The target is an antibiotic biosynthesis monooxygenase from Undibacterium.

Target sequence (residues named without a prefix): MFASGYYMTAELRIKDETRVDETLAALLKLASITRTEPGCRLFMLHQDVIDKQHLFLWEGWDNESALATHLAAPHTQTYFALDLTEVLLNVGTAALL

Starting antibody Fv (H: for heavy, L: for light, each chain numbered sequentially): VH: QVQLVESGGGVVQPGRSLRLSCAASGFTFSDYGMHWVRQAPGKGLEWVALIMYDSGRKYYADSVKGRFTISRDNSKNTVYLQVNTLRAEDTALYYCARGGKSRYINSAFILDYWGQGTLVTVSS VL: QSVLTQPPSVSAAPGQMVTISCSGSSSYIVVGKVSWYQHLPGTAPKLLIYDKKKRPSGIPDRFSGSKSGTSVTLGITGLQTGDEADYYCGTKDYFRQTVVFGGGTKLTVL

Folding the sequences together gives this model.
């Protein structure tokens, strides 16, 4: 059961099919650091069981400001500078309990 | 060759309405999201609205939300903008633009082909 | 005031190089697909660069894009008088499904 807060569902595409394992390792490192952020409630990476370049990211934040802080964080900017993934969509959501 | 041709602009009084049209050709229209972008005299570009390929998802700038309605007819390769309750600040050249393929919504926010625009003047 | 900041104008001589910056918060620049648009007087706007640095077919390689931190940059080399135009950066708002444009930069070729 998810607590109240600001949640984000994103779909990512790994740009280079030859770098899937490298990209997963970089994203798992990003996720481990992100979970230590004070405003992060959830940060889970899932891979499509059929299309291995297609990823889902399940995020939970205290509020939009917490997510904005994450987007500005050095570990987040370092990941995006690697240019390994494309954000196909991202949708802010609220829990229905 | 991708072409977008806007029409339906004109001079109207405040509070009145217009329907803008954009006829598309040179691509599979039903695969793409379509945008309206406007430029007021002496100002920069201002995004107005997006309709996704499936017609069920529509997005608006806060400045027009509740007054403007975007729609499309895939059988006529045409996107429309119903502009209601017009104000002086709605005076602008209105451009139609094609988004990227609509399956992935973030790709729909790249405006790769634009029309020449249709002028709306809101004047007493 | 746009949430994307561009210089209001830049100028250079024919054959020279110019850069145009676009800056904003990480939610606009770092995660967004930033595009550059050229608006020549009396014509339709044209996509020059997408996803910060990719060039569409038909755009000469003297137009380039780059990124650093919370800033992206359009570079134009070998300036021609026909490059005199308004240039806009644009990106998706991360929190809403909307587009934001920078205020535009007028390029004058002296």
């Amino acid at each position: 059961m998810f607590a109240s807060g600001y949640y984000m569902t994103a779909e990512l595409r790994i740009k280079d099919e030859t770098r899937v394992d490298e990209t997963l390792a970089a994203l798992l490192k990003l996720a481990s650091i992100t979970r230590t952020e004070p405003g992060c409630r959830l940060f889970m990476l899932h891979q499509d069981v059929i299309d291995k370049q297609h990823l889902f990211l399940w995020e939970g934040w205290d509020n939009e400001s917490a997510l904005a802080t994450h987007l500005a964080a050095p570990h987040t900017q370092t990941y995006f500078a690697l240019d390994l993934t494309e954000v196909l969509l991202n949708v802010g959501t609220a829990a229905l309990l | 060759q991708v072409q977008l041709v806007e029409s339906g602009g004109g001079v109207v009084q405040p509070g009145r309405s217009l329907r803008l049209s954009c006829a598309a050709s040179g691509f599979t229209f039903s695969d793409y999201g379509m945008h309206w972008v406007r430029q007021a005299p002496g100002k920069g570009l201002e995004w107005v609205a997006l309709i996704m390929y499936d017609s069920g998802r529509k997005y608006y700038a806060d400045s027009v939300k509740g007054r403007f309605t975007i729609s499309r007819d895939n059988s006529k390769n045409t996107v429309y903008l119903q502009v209601n309750t017009l104000r002086a600040e709605d005076t602008a050249l209105y451009y139609c633009a094609r988004g990227g393929k609509s399956r992935y919504i973030n790709s729909a926010f790249i405006l790769d082909y634009w029309g020449q625009g249709t002028l709306v003047t809101v004047s007493s | 005031q746009s949430v994307l900041t561009q210089p209001p104008s830049v100028s250079a001589a024919p054959g020279q190089m110019v850069t145009i910056s676009c800056s904003g918060s990480s939610s606009y620049i770092v995660v967004g697909k930033v595009s550059w648009y050229q608006h020549l007087p009396g014509t339709a706007p044209k996509l020059l660069i997408y996803d910060k640095k990719k060039r569409p077919s038909g755009i000469p390689d003297r137009f380039s894009g780059s990124k650093s931190g919370t800033s992206v940059t359009l570079g134009i080399t070998g300036l021609q008088t026909g490059d005199e135009a308004d240039y806009y950066c644009g990106t998706k708002d991360y929190f809403r499904q909307t587009v934001v444009f920078g205020g535009g930069t007028k390029l004058t070729v002296l």

All structures and outcomes here are computed predictions, and none comes from an experiment.

Problem: In CDR-H3, H:I105 rests against the target's L89. In CDR-L1, L:V30 lies on the helix residues Q77 and F80, while L:Y28 has no lasting contact. What do H:I105L, L:Y28N and L:V30G do together?

Solution: The design comes out ahead of the start in the prediction and becomes the parent for further changes. H:L105 grazes L88, L89 and N90, and L:G30 only brushes F80. Elsewhere, L:V31 reaches L71, L:K92 hydrogen-bonds to N90, L:K52 takes over the D83 salt bridge from L:K53, and L:S26 loses its hydrogen bonds. Glycine may let the loop settle differently, but no single change can be credited.

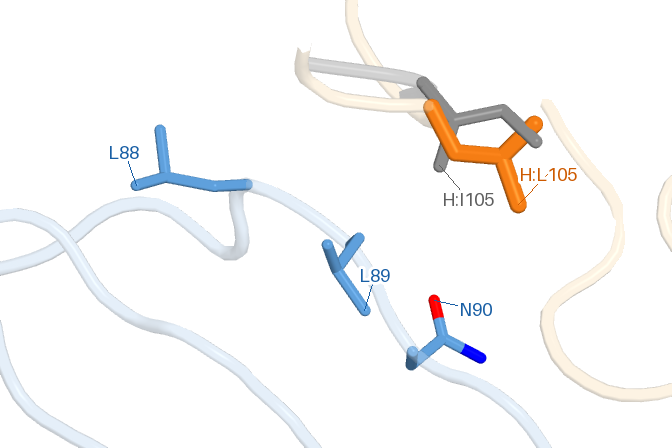
H:I105L beside L88, L89 and N90, with the old side chain gray, the new one orange and target residues blue. Here and below, any dashes link polar atoms that lie close in one sampled model; the description keeps to bonds found in a majority of the models.

Problem: L:S26 in CDR-L1 sits against L71 and A72. In CDR-L3, L:Y94 lies against M8, L71 and N90, with its backbone hydrogen-bonded to N90, and L:R96 grazes E64. How do L:S26D, L:Y94F and L:R96K fare?

Solution: They come out far behind the parent, with no reliable predicted placement on the target. Phenylalanine keeps the ring and lysine the charge, so aspartate beside a nonpolar patch is a plausible cause, though the lost tyrosine hydroxyl could also matter.

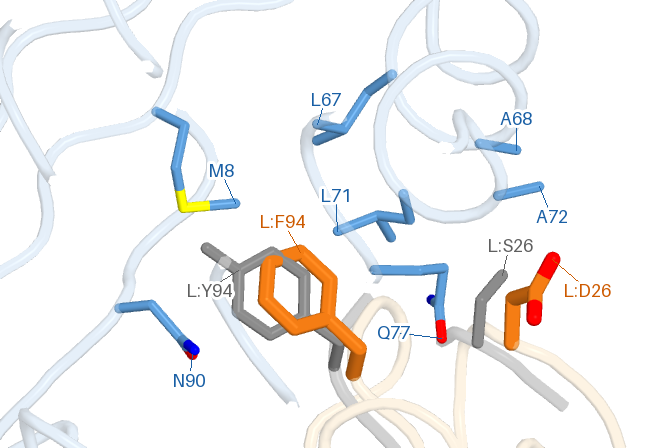
L:Y94F and L:S26D with target residues including M8, L71, A72 and N90.

Problem: H:S55 in CDR-H2 makes no consistent contact with the target. What follows from H:S55D?

Solution: The prediction puts it about level with the parent, which is kept. Aspartate also stays clear of the target, probably explaining why its charge is tolerated. The contact between L:V31 and L71 disappears at little apparent cost.

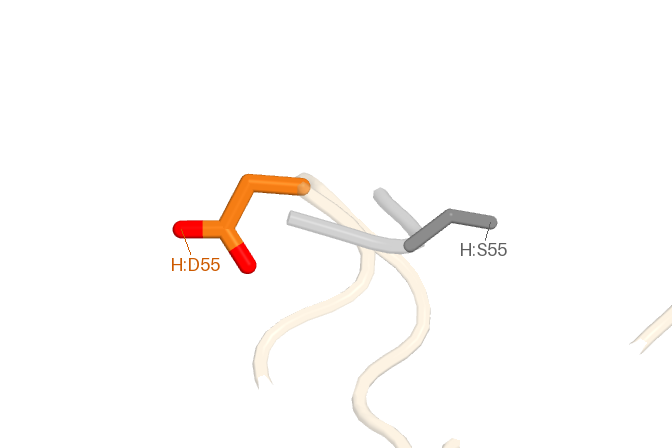
H:S55D, with no target residue near enough to draw.

Problem: L:S26 meets L71 and A72, L:G30 brushes F80, and L:Y94 spans M8, L71 and N90. What happens with L:S26T, L:G30E and L:Y94I?

Solution: This design falls far behind in the prediction, and its pose is uncertain. Isoleucine may not span strand and helix as the flat ring does, and glutamate adds bulk and charge near F80, but the effects cannot be separated.

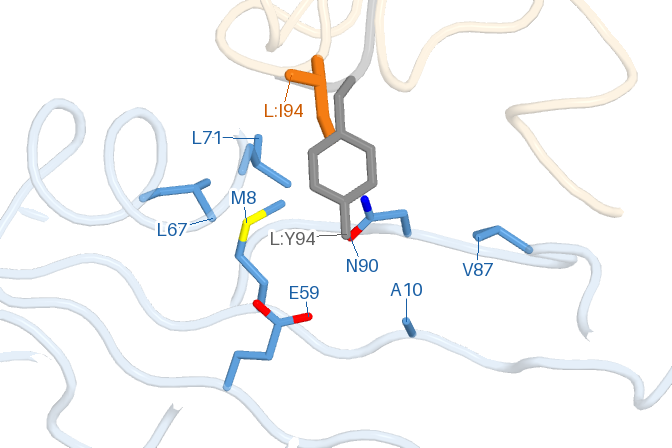
L:Y94I amid target residues including M8, L67, L71 and N90.

Problem: The small side chain of L:S26 lies against the helix at L71 and A72. What does L:S26E do alone?

Solution: It comes out far behind the parent. Glutamate still touches both residues, so the likely cost is holding a charged group, which prefers water, against nonpolar side chains. L:V31 also leaves L71, but the same loss does little with H:S55D.

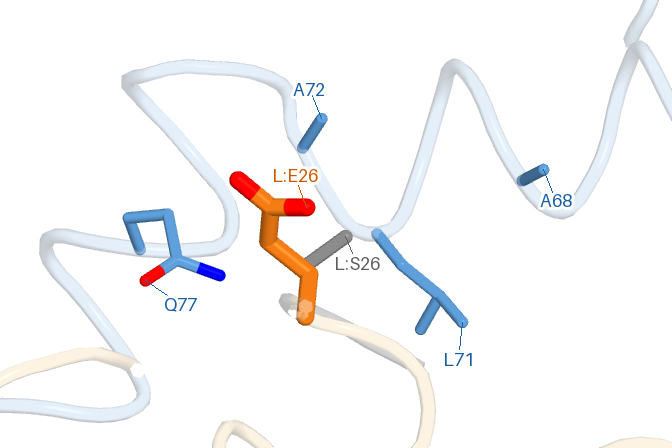
L:S26E next to A68, L71, A72 and Q77.

Problem: H:N106 in CDR-H3 lies along L88 and L89, hydrogen-bonding to N90 and the backbones of V87 and L88. L:V31 touches L71 and F80, and L:K33 forms a salt bridge with E86. Where do H:N106W, L:V31M and L:K33R lead?

Solution: The design lands far behind, without a dependable modelled complex. Tryptophan is much bulkier than asparagine and cannot copy its amide hydrogen bonds, making it a reasonable suspect, although the other side chains grow too.

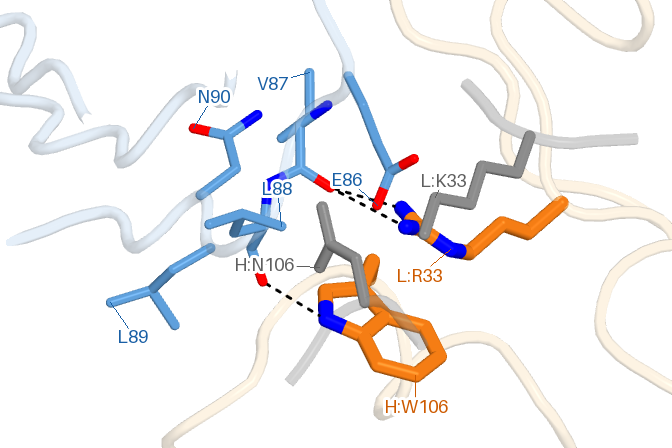
H:N106W and L:K33R along the target strand from E86 to N90.

Problem: H:L105 skims L88, L89 and N90, L:Y94 presses on M8, L71 and N90, and L:R96 grazes E64. What is the effect of H:L105H, L:Y94D and L:R96Q?

Solution: In the prediction they come out far behind the parent. The pose is too uncertain to read contacts from. A short acid probably suits M8 and L71 poorly, and removing a positive charge near E64 may add to the cost.

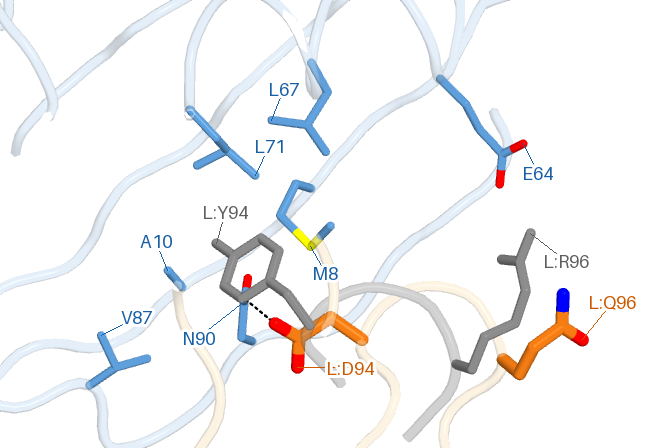
L:Y94D and L:R96Q with target residues including M8, E64, L71 and N90.

Problem: Within CDR-L3, L:K92 hydrogen-bonds to N90, L:F95 nestles among Y6, E64, L67, A68 and L71, and L:R96 just reaches E64. How does a design with L:K92Q, L:F95H and L:R96N compare?

Solution: It comes out far behind, and no trustworthy pose emerges. Histidine is more polar than phenylalanine and may match this largely hydrophobic patch less well. The loop also gives up positive charge, so the cause remains open.

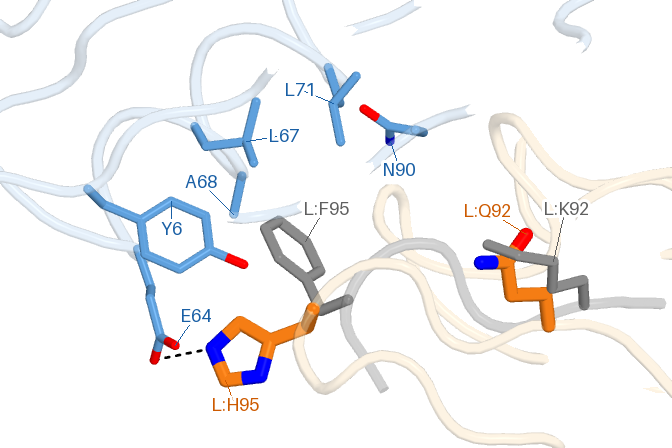
L:F95H and L:K92Q near Y6, E64, L67, A68, L71 and N90.

Problem: H:Y104 covers L88 and L89, H:N106 hydrogen-bonds along the same strand, and L:S26 touches L71 and A72. What comes of H:Y104R, H:N106Q and L:S26F?

Solution: The prediction leaves this design far behind, with its placement unresolved. Glutamine's extra carbon could push the amide past its partners, arginine brings charge to a leucine surface, and phenylalanine may crowd the helix. Any of these could contribute.

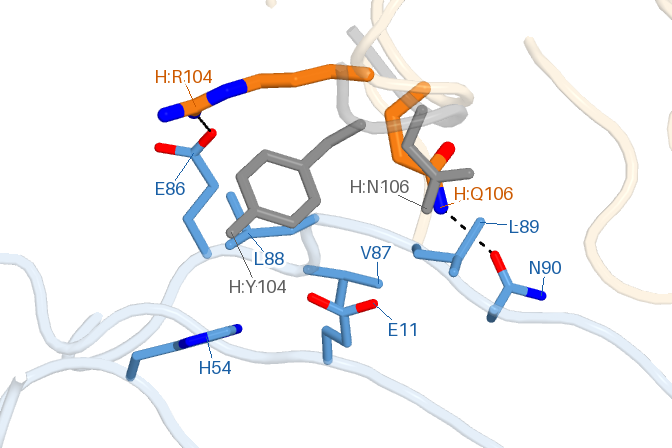
H:N106Q and H:Y104R with E11, H54 and the strand from E86 to N90.

Problem: L:S26 rests on L71 and A72, L:F95 contacts Y6 and the helix from E64 to L71, and L:Q97 hydrogen-bonds to the backbone of N90. What about L:S26V, L:F95A and L:Q97T?

Solution: Together they finish far behind the parent and yield no convincing pose. Alanine removes the ring's broad packing surface, and threonine may be too short to reach N90, though neither change is tested alone.

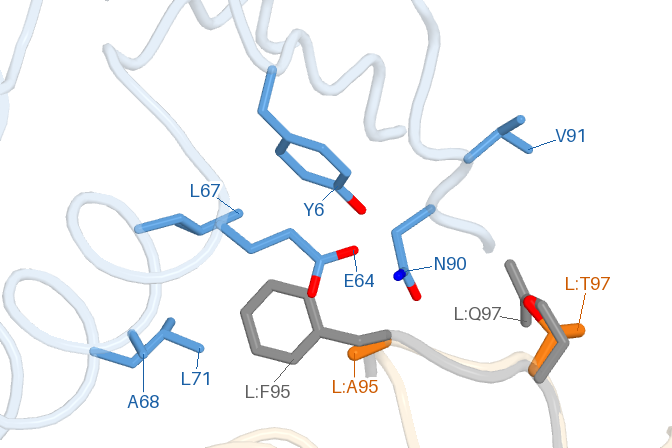
L:F95A and L:Q97T overlaid on the parent's pose, near target residues including Y6, L67, L71 and N90.

Problem: The ring of H:Y104 lies over L88 and L89. What does the single change H:Y104P do?

Solution: The design comes out far behind in the prediction. Proline keeps L88 but loses L89. H:R57 gains contact with V91, while L:Y94 loses M8 and L:V31 loses L71. Proline's smaller surface and constrained backbone probably disturb packing beyond its own loop.

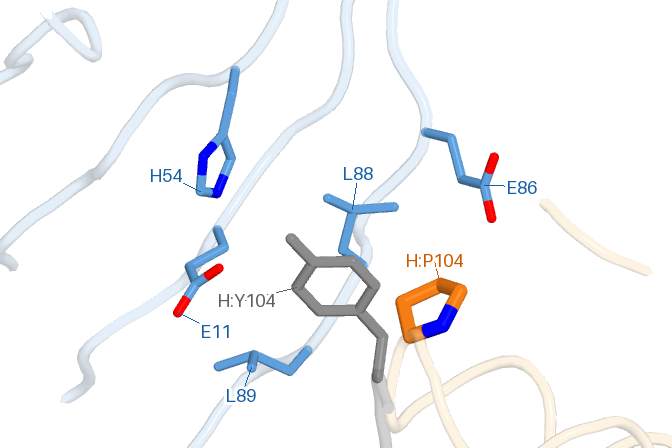
H:Y104P near E11, H54, E86, L88 and L89.

Problem: L:F95 sits among Y6, E64, L67, A68 and L71. How does L:F95E fare by itself?

Solution: It drops far behind the parent, and the antibody can no longer be placed with confidence. Glutamate would put a negative charge among nonpolar side chains and beside the acidic E64. This isolated change suggests that the site favors a hydrophobic group, consistent with the histidine and alanine designs.

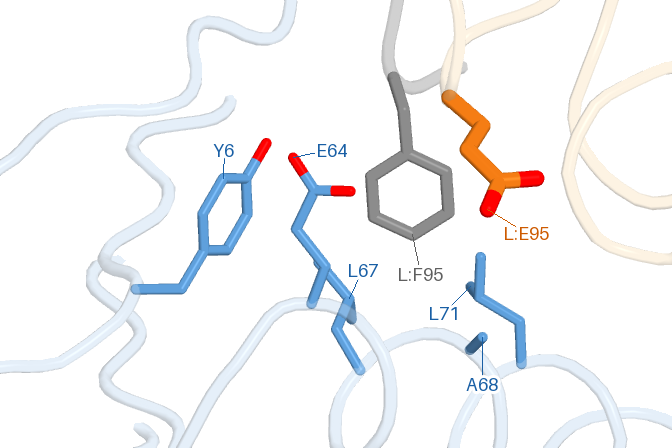
L:F95E overlaid on the parent's pose, with Y6, E64, L67, A68 and L71.

Problem: L:K33 in CDR-L1 lies against E86 and forms a salt bridge with it. What is the result of L:K33S?

Solution: This design comes out ahead in the prediction and becomes the parent. Serine has no lasting target contact, so the contacts do not explain the gain. One possibility is that the salt bridge does not repay the cost of immobilizing lysine and stripping water from the charges.

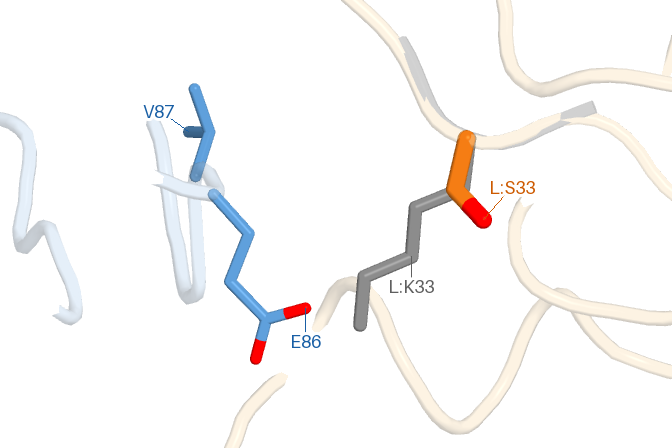
L:K33S beside E86 and V87.

Problem: H:L105 now rests on L89, and L:S27 grazes L71. L:K52 in CDR-L2 pairs with D83 while sitting near the target's similarly charged K15. What do H:L105F, L:S27F and L:K52H bring?

Solution: They come out far behind the new parent, with no dependable pose. The phenylalanines may be too large for their sites, and histidine, mostly neutral, would probably forfeit the D83 salt bridge. Their separate shares are unknown.

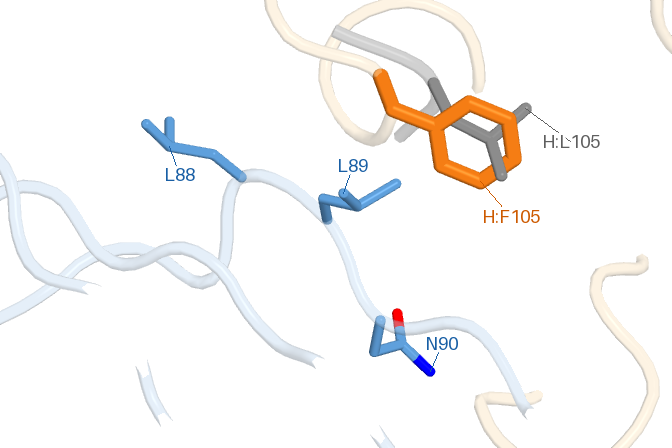
H:L105F beside L88, L89 and N90.

Problem: H:N106 packs along L88 and L89 and hydrogen-bonds to V87, L88 and N90. What happens with H:N106L, a nonpolar replacement of similar size?

Solution: The prediction places it far behind. Leucine only skims L88 and L89, and the position's hydrogen bonds vanish, even the one between backbones. New links from L:D51 to K15, L:Y94 to E59 and L:Q97 to N90 do not compensate. The amide apparently holds the loop against the strand, where hydrophobicity alone is no substitute.

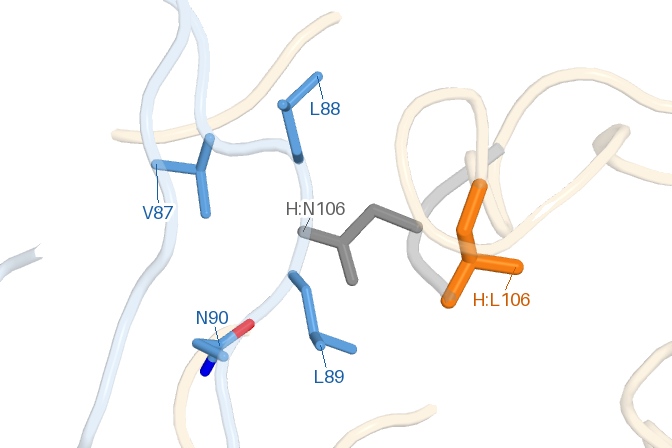
H:N106L along V87, L88, L89 and N90.

Problem: L:K52 forms a salt bridge with D83, L:K53 grazes that same residue, and L:Y94 contacts M8, L71 and N90. How do L:K52R, L:K53E and L:Y94L compare with the parent?

Solution: The design ends up far behind. L:R52 keeps the salt bridge, but L:E53 sets a negative charge near D83. L:L94 retains packing with M8 and N90 while losing L71 and the backbone hydrogen bond. L:F95 also leaves L71, although L:K92 gains a bond to the N90 backbone. Repulsion and poorer coverage of the helix may both contribute.

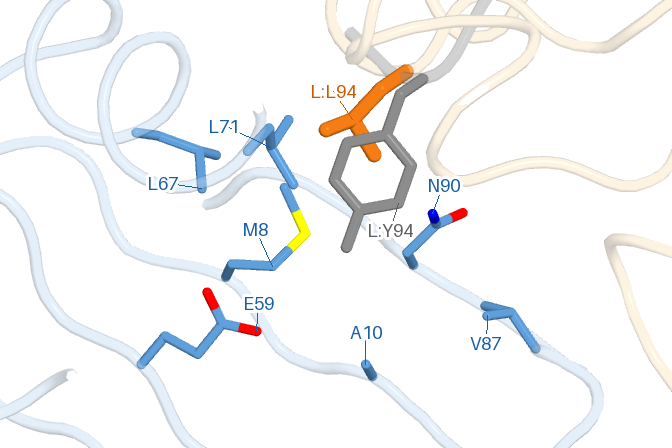
L:Y94L amid target residues including M8, L67, L71 and N90.

Problem: H:G100 and H:I110 in CDR-H3 and L:V99 in CDR-L3 have no persistent target contacts. What do H:G100K, H:I110L and L:V99L do?

Solution: They come out ahead in the prediction and are kept. None of the new side chains steadily touches the target, so direct contacts do not explain the result. L:D51 no longer sits close to the similarly charged E86, which hints at an indirect adjustment of the loops that cannot be assigned to one change.

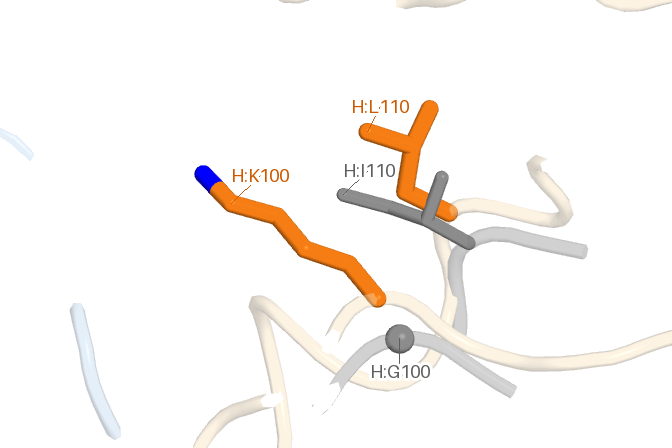
H:G100K and H:I110L, with no target residue near enough to draw.

This last design is the best overall and comes out far ahead of the start, with a confidently predicted interface. It carries H:G100K, H:I105L, H:I110L, L:Y28N, L:V30G, L:K33S and L:V99L.

Final sequence: VH: QVQLVESGGGVVQPGRSLRLSCAASGFTFSDYGMHWVRQAPGKGLEWVALIMYDSGRKYYADSVKGRFTISRDNSKNTVYLQVNTLRAEDTALYYCARGKKSRYLNSAFLLDYWGQGTLVTVSS VL: QSVLTQPPSVSAAPGQMVTISCSGSSSNIGVGSVSWYQHLPGTAPKLLIYDKKKRPSGIPDRFSGSKSGTSVTLGITGLQTGDEADYYCGTKDYFRQTLVFGGGTKLTVL

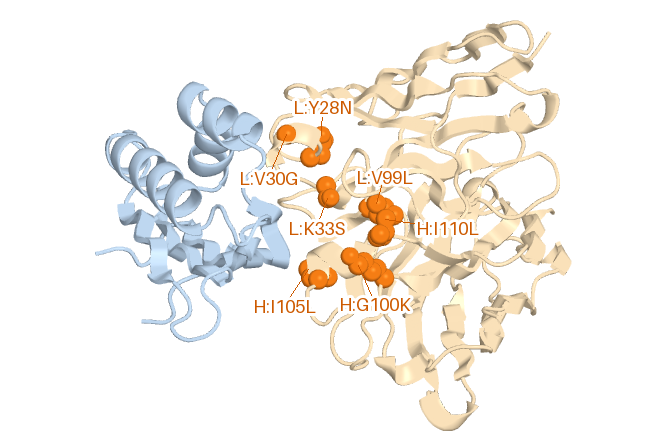
The whole final complex, with the target pale blue, the binder pale orange and side chains that differ from the start as orange spheres.

The predictions favor a binder that engages both the strand from V87 to N90 and the helix around L67 and L71. Along the strand, they favor asparagine at H:106 for its hydrogen bonds, with tyrosine at H:104 and an aliphatic side chain at H:105 covering the target's leucines. L:K92, L:Q97 and the backbone of L:Y94 add hydrogen bonds to N90.

Toward the helix, they favor tyrosine at L:94 against M8 and L71, phenylalanine at L:95 against Y6 and the helical face, and a small, neutral serine at L:26. Every design that replaces one of these falls far behind, although L:94 is never changed alone. L:V31 covers F80, and L:K52 supplies a positive partner for D83. E86 appears to need no such partner at L:33, where serine is preferred to lysine.

The clearest things to avoid are glutamate at L:26 or L:95, proline at H:104 and leucine at H:106. Combined changes also caution against an acid near D83 and extra bulk along the strand. The predicted gains come from changes around the main contact residues that leave those residues in place.